# Binder variants against the Lon N-terminal domain

The target is the Lon N-terminal domain of the mitochondrial Lon protease homolog from Scheffersomyces stipitis.

Target sequence: LLAIPMKDRPPLPGRPFAINITDPEVIRSIYTIIDKREPYFVLFHVKDPNEGDTDVINSKDSVYNIGVHCQIIRHTTPRPGVFNVLGYPLERCSLADLSTPSEKKGETETRKEGENFPTSYLKGLKVSYATVKPVKDEPFDKTSTDIKSLVESLKALLSKMGAKNPLEKLQIKEGTELVNDPPRFADFVGSTIHGDPKKIQEILESLNIQTRLSKALELLKVEL

Starting minibinder: GREENIKESKEFIDALDAKIEKLKDDKARKKGVLEAKENLNFIKEIYDELKNEPMTAAQAERTYKELIDYVVAAIGKLQ

Backbone model:
Amino acid sequence: LLAIPMKDRPPLPGRPFAINITDPEVIRSIYTIIDKREPYFVLFHVKDPNEGDTDVINSKDSVYNIGVHCQIIRHTTPRPGVFNVLGYPLERCSLADLSTPSEKKGETETRKEGENFPTSYLKGLKVSYATVKPVKDEPFDKTSTDIKSLVESLKALLSKMGAKNPLEKLQIKEGTELVNDPPRFADFVGSTIHGDPKKIQEILESLNIQTRLSKALELLKVEL
Amino acid sequence: GREENIKESKEFIDALDAKIEKLKDDKARKKGVLEAKENLNFIKEIYDELKNEPMTAAQAERTYKELIDYVVAAIGKLQ
């Protein structure tokens, strides 16, 4: 899959996001996957936001191992040389292998052919692509009083933010639809917080649902 | 219906305009504000399509859903 670095807070599953792309090879790759009707890519959060402004992941060690498998919803060109992608984060994934532009120059791509390599048509573009594995949430007890208490605490704090303007009303409506789905609710809350990108990454990496809710609650308390 | 969605879309646009104006001098959010403003320009284009273009009810619902997705993405840039 086409692999794109995220310097800002990583998106959490279930909530649309937008990114700007300026690298011509990455833009060309995005057009190619759209034309092939395989409009999917992966986002990995960069560890050091100061290492420069690039749309190419040049090393596995430069990103956190847990990222997000995303669908392209729409694209625009807001100005010359800038490509805007509206994406939907579908699910968590882990980085199993990374092919970078510097590695492609000296290598034959001799991987076994399989139905699970839809990005082979990106061969020859100076972009990174990743082999990823799905990451599943740990099972949880839907009757847990600890989880129910965390959900109620989050609901109470979100309600204190108010619903006086249309944007806040939209957010309350989104949250209300998710309260009976604790994994999704935790991700929703995390996606609404202005927080340290590393702390948002910790939420993304939390596969235990009680832990995920607890980390979201901690961040929401700091913001309020 | 489509008429309600058009009205709500205008309300979202006005609320985003107001929030962007309120944050225009926030140096910590400068990049996010600029990107949200670009998204808002496209939201306005989608709004014009929803308001003015002939389309089926199903097309109008998909258009409104895309507008909402961009609104959500713009909110994220302003956080």
């Amino acid at each position: 899959l086409l692999a794109i670095p995220m310097k800002d807070r990583p998106p959490l599953p279930g909530r649309p996001f937008a990114i700007n792309i300026t690298d011509p090879e990455v833009i060309r790759s995005i057009y190619t996957i759209i034309d092939k009707r395989e409009p999917y890519f992966v986002l990995f959060h960069v560890k050091d936001p100061n290492e420069g402004d690039t749309d190419v992941i040049n090393s596995k060690d430069s990103v956190y191992n847990i990222g997000v498998h995303c669908q392209i919803i729409r694209h625009t060109t807001p100005r010359p040389g800038v490509f805007n992608v509206l994406g939907y984060p579908l699910e968590r994934c882990s980085l199993a292998d990374l092919s970078t532009p510097s590695e492609k120059k000296g290598e034959t791509e001799t991987r076994k052919e399989g139905e699970n390599f839809p990005t082979s048509y990106l061969k020859g573009l100076k972009v990174s692509y990743a082999t990823v594995k799905p990451v599943k949430d740990e099972p949880f007890d839907k009757t847990s009083t600890d989880i129910k208490s965390l959900v109620e605490s989050l609901k109470a704090l979100l309600s204190k933010m108010g619903a006086k303007n249309p944007l806040e009303k939209l957010q309350i409506k989104e949250g209300t639809e998710l309260v009976n789905d604790p994994p999704r609710f935790a991700d929703f809350v995390g996606s609404t917080i202005h927080g340290d990108p590393k702390k948002i990454q910790e939420i993304l990496e939390s596969l235990n649902i009680q832990t995920r809710l607890s980390k979201a609650l901690e961040l929401l308390k700091v913001e309020l | 219906g489509r008429e309600e969605n058009i009205k709500e879309s205008k309300e979202f646009i006005d609320a985003l305009d107001a929030k962007i104006e309120k944050l225009k001098d926030d140096k910590a959010r400068k990049k996010g504000v600029l990107e949200a403003k670009e998204n808002l320009n496209f939201i306005k284009e989608i709004y014009d399509e929803l308001k003015n273009e002939p389309m089926t009810a199903a097309q109008a619902e998909r258009t409104y859903k895309e507008l909402i997705d961009y609104v959500v993405a713009a909110i994220g840039k302003l956080q």

All structures and binding effects described here are computed predictions, not measurements.

## Step 1: R29K/D69M

What does R29K/D69M do to the starting binder? It brings a slight predicted gain and becomes the incumbent, the design on which further replacements are made. In binder helix 3, Asp69 touches target Pro16, while Met69 also reaches target Ile73, Leu86 and Tyr88, a hydrophobic patch that plausibly prefers an uncharged neighbour. Binder loop position 29 loses a glancing contact with target His194. Neither replacement can be credited alone.

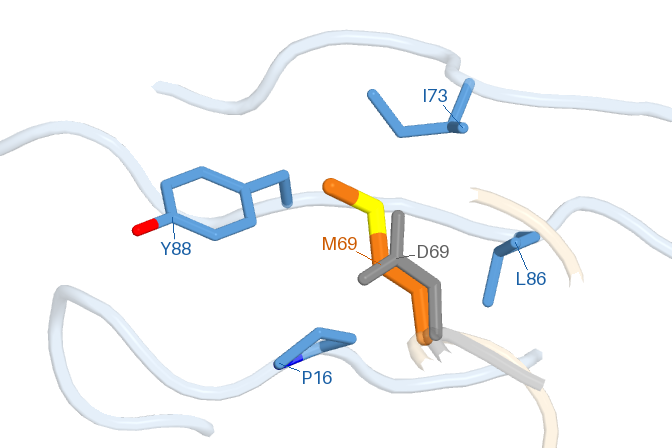
D69M (old side chain gray, new orange) with target Pro16, Ile73, Leu86 and Tyr88 (blue). The close-ups each come from a single predicted structure, whose polar contacts are dashed; some don't hold up in repeat predictions, and the text doesn't count them.

## Step 2: A15G

Does A15G in helix 1 matter? It is predicted to be neutral, so the incumbent stays. Binder Ala15 rests against target Pro166 and Leu167, whereas glycine only grazes Leu167. New contacts from binder Glu11 and Lys19 may compensate.

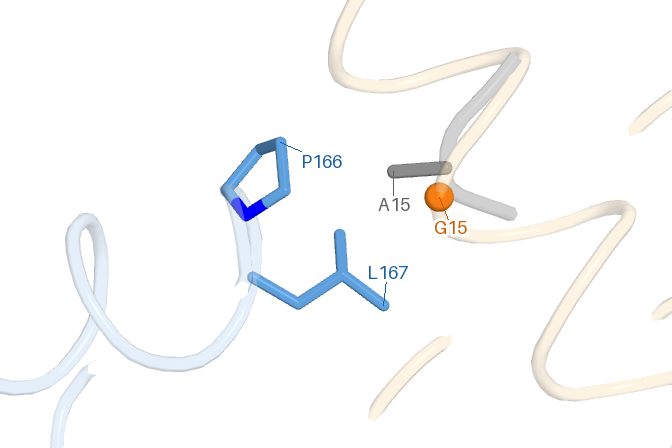
A15G beside target Pro166 and Leu167.

## Step 3: E66L

How does E66L in helix 3 fare? The predicted effect is slightly positive, and it is kept. Binder Glu66 touches target Ile73 and forms a salt bridge with target Arg74; leucine instead lies against that arginine. Nonpolar contact along its side chain may serve a little better than charge pairing.

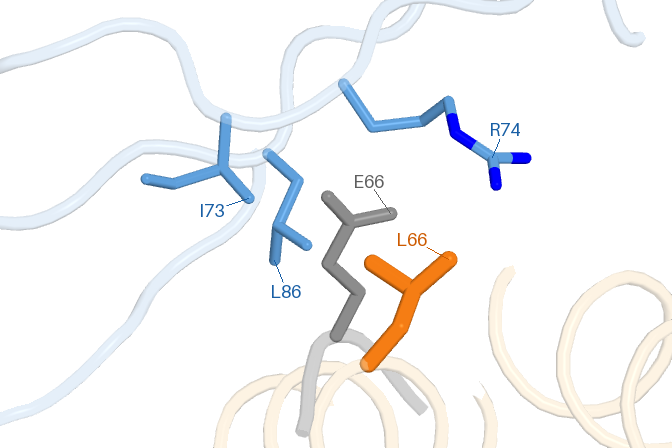
E66L with target Ile73, Arg74 and Leu86.

## Step 4: I75Y/Q79Y

What follows from I75Y/Q79Y near the binder's C-terminus? The predicted effect is neutral, and neither is retained. Binder Tyr75 keeps isoleucine's contact with target Leu167 and adds Gln171. Binder Tyr79 trades hydrogen bonds to target Arg9, Thr192 and His194 for others to Arg15 and Gln171, apparently an even exchange.

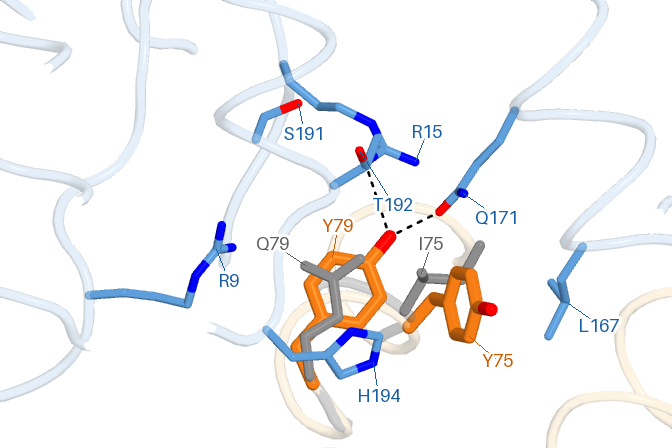
I75Y/Q79Y among target Arg9, Arg15, Leu167, Gln171, Thr192 and His194.

## Step 5: K19L/M69A

Does K19L/M69A shift the balance? No real change is predicted, and the incumbent stands. Binder position 19 only brushes target Leu167 either way. Binder Ala69 keeps target Pro16 but loses Ile73 and Leu86, suggesting that methionine's reach is dispensable.

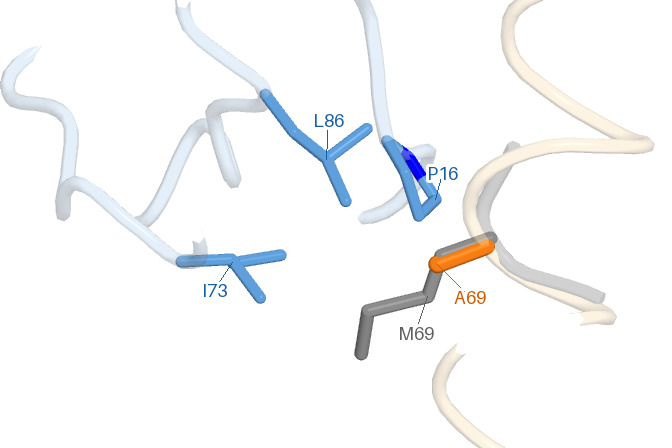
M69A with target Pro16, Ile73 and Leu86.

## Step 6: V72I

What about V72I in helix 3? It is predicted to be neutral and is set aside. Both side chains meet target Pro16, with isoleucine exchanging target Arg15 for Glu174. The extra carbon seems to fit without adding anything.

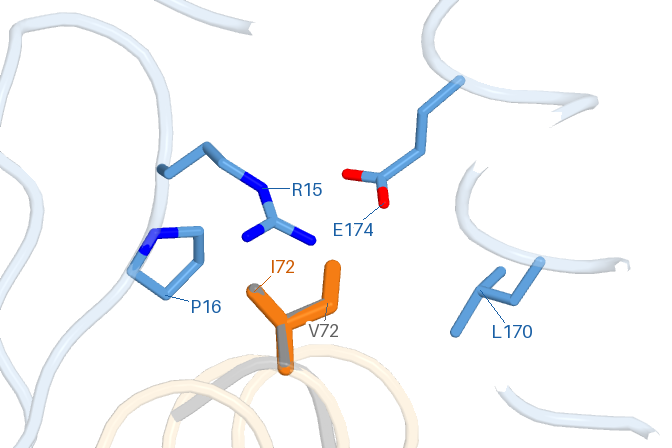
V72I near target Arg15, Pro16, Leu170 and Glu174.

## Step 7: I68V

How does I68V, also in helix 3, compare? The predicted effect is neutral, leaving the incumbent in place. Binder Ile68 has no stable target partner, while valine meets target Leu170. A new contact need not bring a gain.

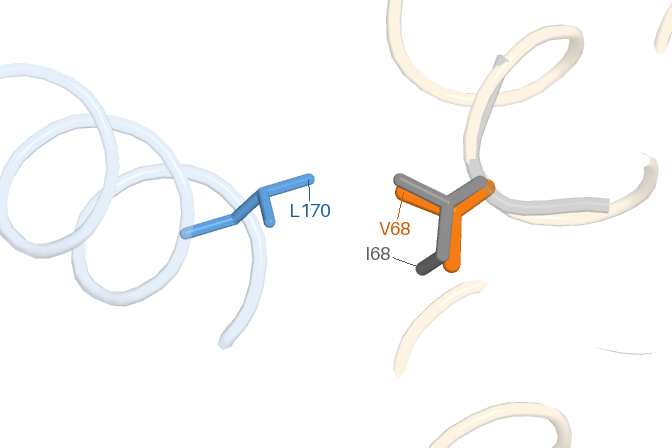
I68V beside target Leu170.

## Step 8: M69H/A73I

What happens with M69H/A73I? The pair is predicted to be deleterious and is dropped. Binder His69 exchanges target Ile73 for Tyr88. Binder Ala73 sits against target Phe17; isoleucine also reaches target Pro16 and Ala18, while binder Lys77 loses its hydrogen bond to the Ala18 backbone. Added bulk may displace neighbouring contacts, though histidine could also contribute.

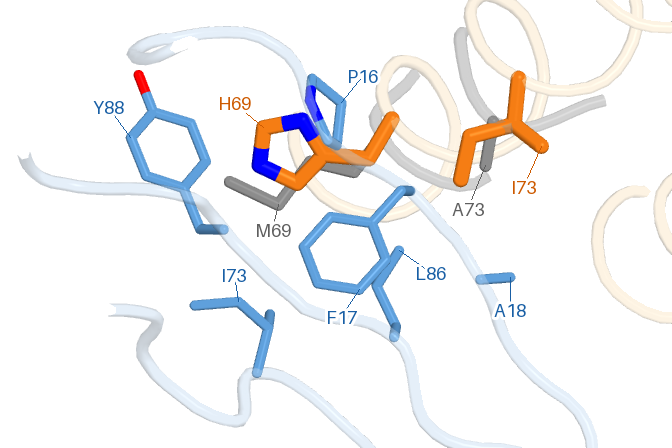
M69H/A73I with target Pro16, Phe17, Ala18, Ile73, Leu86 and Tyr88.

## Step 9: L16S/V72E

Where does L16S/V72E lead? To a large predicted loss, so the incumbent remains. Beforehand, binder Leu16 contacts target Leu167, and binder Val72 contacts target Arg15 and Pro16. The variant cannot be placed reliably on the target. Polar side chains may disrupt these hydrophobic contacts or the binder's fold.

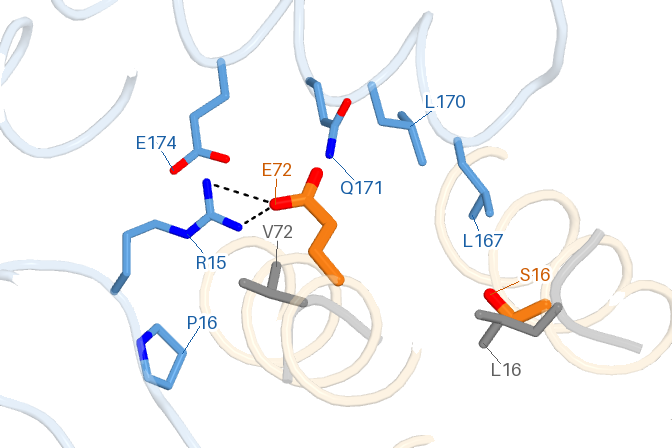
L16S/V72E with target Arg15, Pro16 and Leu167.

## Step 10: F42Y/K77V

Does F42Y/K77V make a difference? It is predicted to be neutral and is not adopted. In binder helix 2, Phe42 contacts target Thr76, Pro78 and Asn84; tyrosine loses Pro78 but hydrogen-bonds to Thr76. Binder Val77 gives up lysine's bond to target Ala18. These changes may cancel, or each may matter little.

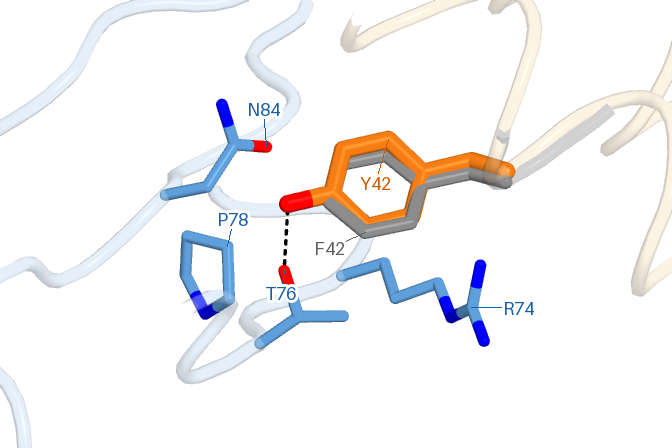
F42Y with target Arg74, Thr76, Pro78 and Asn84.

## Step 11: I75L

What does I75L in helix 3 change? The predicted effect is neutral, and binder Ile75 stays. Both isomers lie against target Leu167, which seems indifferent to their branching.

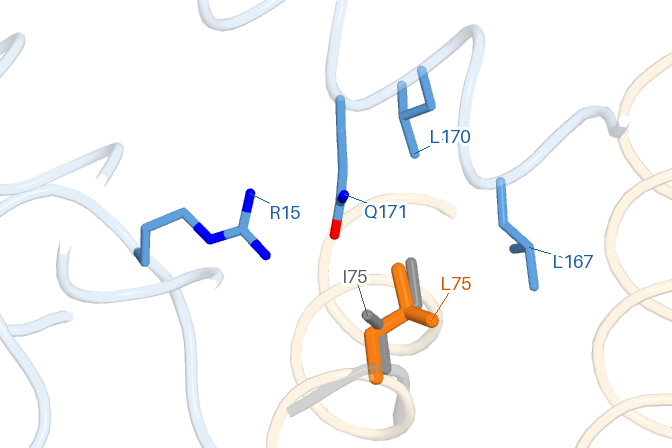
I75L near target Arg15, Leu167, Leu170 and Gln171.

## Step 12: L16I/F42I

How does L16I/F42I perform? Neither gain nor loss is predicted, so the incumbent holds. Binder Ile16 preserves the hydrophobic contact with target Leu167. Binder Ile42 keeps target Thr76 but releases Pro78 and Asn84, suggesting that the aromatic ring is unnecessary.

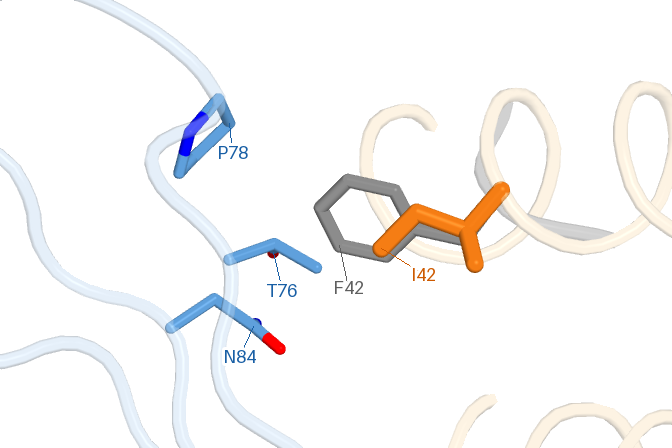
F42I with target Thr76, Pro78 and Asn84.

## Step 13: F42T

And F42T alone? It is predicted to be beneficial and joins the incumbent. Threonine gives up phenylalanine's packing against target Thr76, Pro78 and Asn84, merely skimming Thr76. The contacts do not explain the gain; perhaps a small polar residue suits this partly polar surface better than phenylalanine, tyrosine or isoleucine.

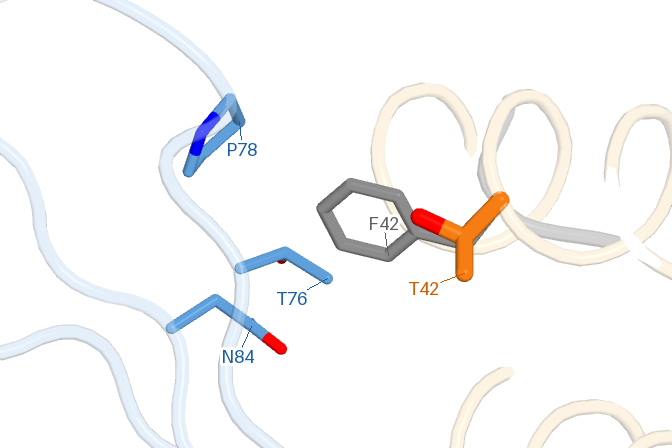
F42T with target Thr76, Pro78 and Asn84.

## Step 14: N39L/I68V

What comes of N39L/I68V? A slight predicted gain, and both are carried forward. In binder helix 2, Asn39 grazes target Ala18 and Asn84, whereas leucine settles against Ala18. Binder Val68 again meets target Leu170. Since I68V alone is neutral on an earlier incumbent, leucine's nonpolar contact is the likelier cause, although the two may cooperate.

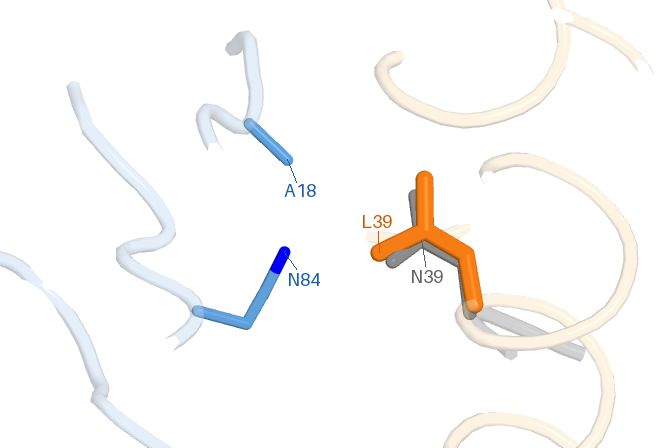
N39L beside target Ala18 and Asn84.

## Step 15: E38D/M69A

What is the result of E38D/M69A? The predicted effect is neutral, and neither is kept. In binder helix 2, Asp38 preserves glutamate's contact with target Pro78 and salt bridge to target Arg79, so either acid seems adequate. Binder Ala69 again retains target Pro16 while losing target Ile73.

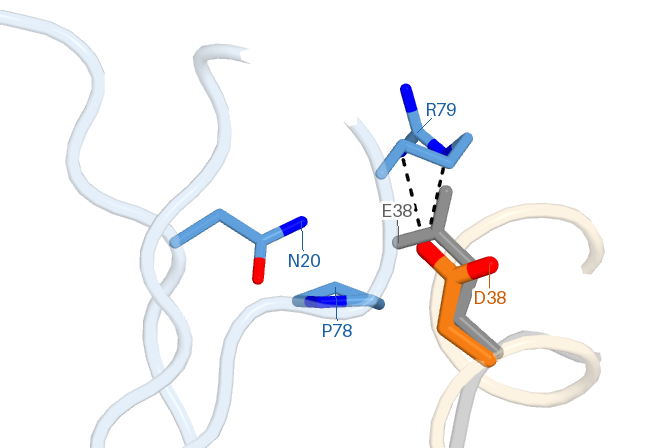
E38D with target Asn20, Pro78 and Arg79.

## Step 16: Y70F/A73I

How does Y70F/A73I in helix 3 turn out? The predicted effect is strongly negative, and the pair is discarded. Binder Phe70 keeps tyrosine's contacts with target Arg74 and Leu86. Binder Ile73 again spreads beyond target Phe17 to Pro16 and Ala18, and binder Leu39 loses its hold on Ala18. Crowding would fit both A73I variants, but that replacement is never isolated, and the missing hydroxyl may matter too.

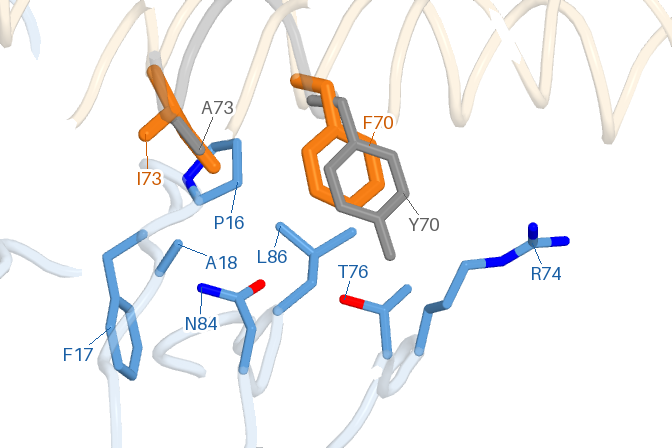
Y70F/A73I with target Pro16, Phe17, Ala18, Arg74 and Leu86.

## The resulting design and the target's preferences

The best design carries R29K/N39L/F42T/E66L/I68V/D69M, a large predicted gain over the start, with a confidently modelled interface.

Final sequence: GREENIKESKEFIDALDAKIEKLKDDKAKKKGVLEAKELLNTIKEIYDELKNEPMTAAQAERTYKLLVMYVVAAIGKLQ

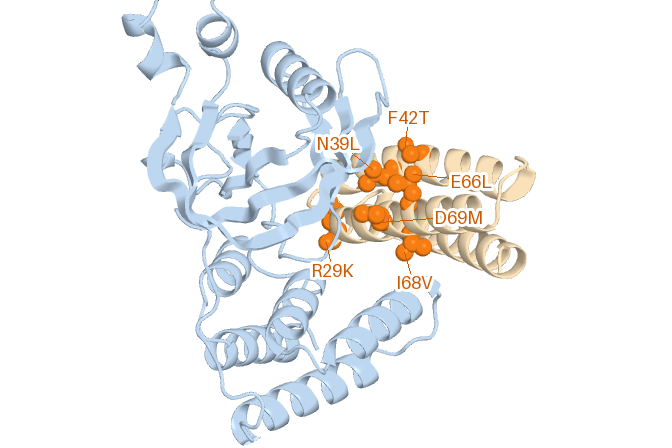
The final complex, with the target pale blue, the binder pale orange and side chains that differ from the start as orange spheres.

The predictions favor a mostly hydrophobic binder face. Binder Phe12, Ala15, Leu16, Val68 and Ile75 cover the target helix bearing Pro166, Leu167 and Leu170. Binder Leu39, Met69, Val72 and Ala73 line the target from Arg15 to Ala18, while binder Leu66 and Tyr70 meet target Arg74. Binder position 69 appears content with either methionine or alanine.

Among polar residues, the models favor threonine at binder position 42 and accept either acid at 38, opposite target Arg79. Binder Lys77 and Gln79 supply hydrogen bonds but appear replaceable.

On the evidence of paired replacements, the predictions argue against making binder positions 16 and 72 polar together, and against enlarging binder Ala73 to isoleucine. Extra contacts alone are a poor guide to predicted binding.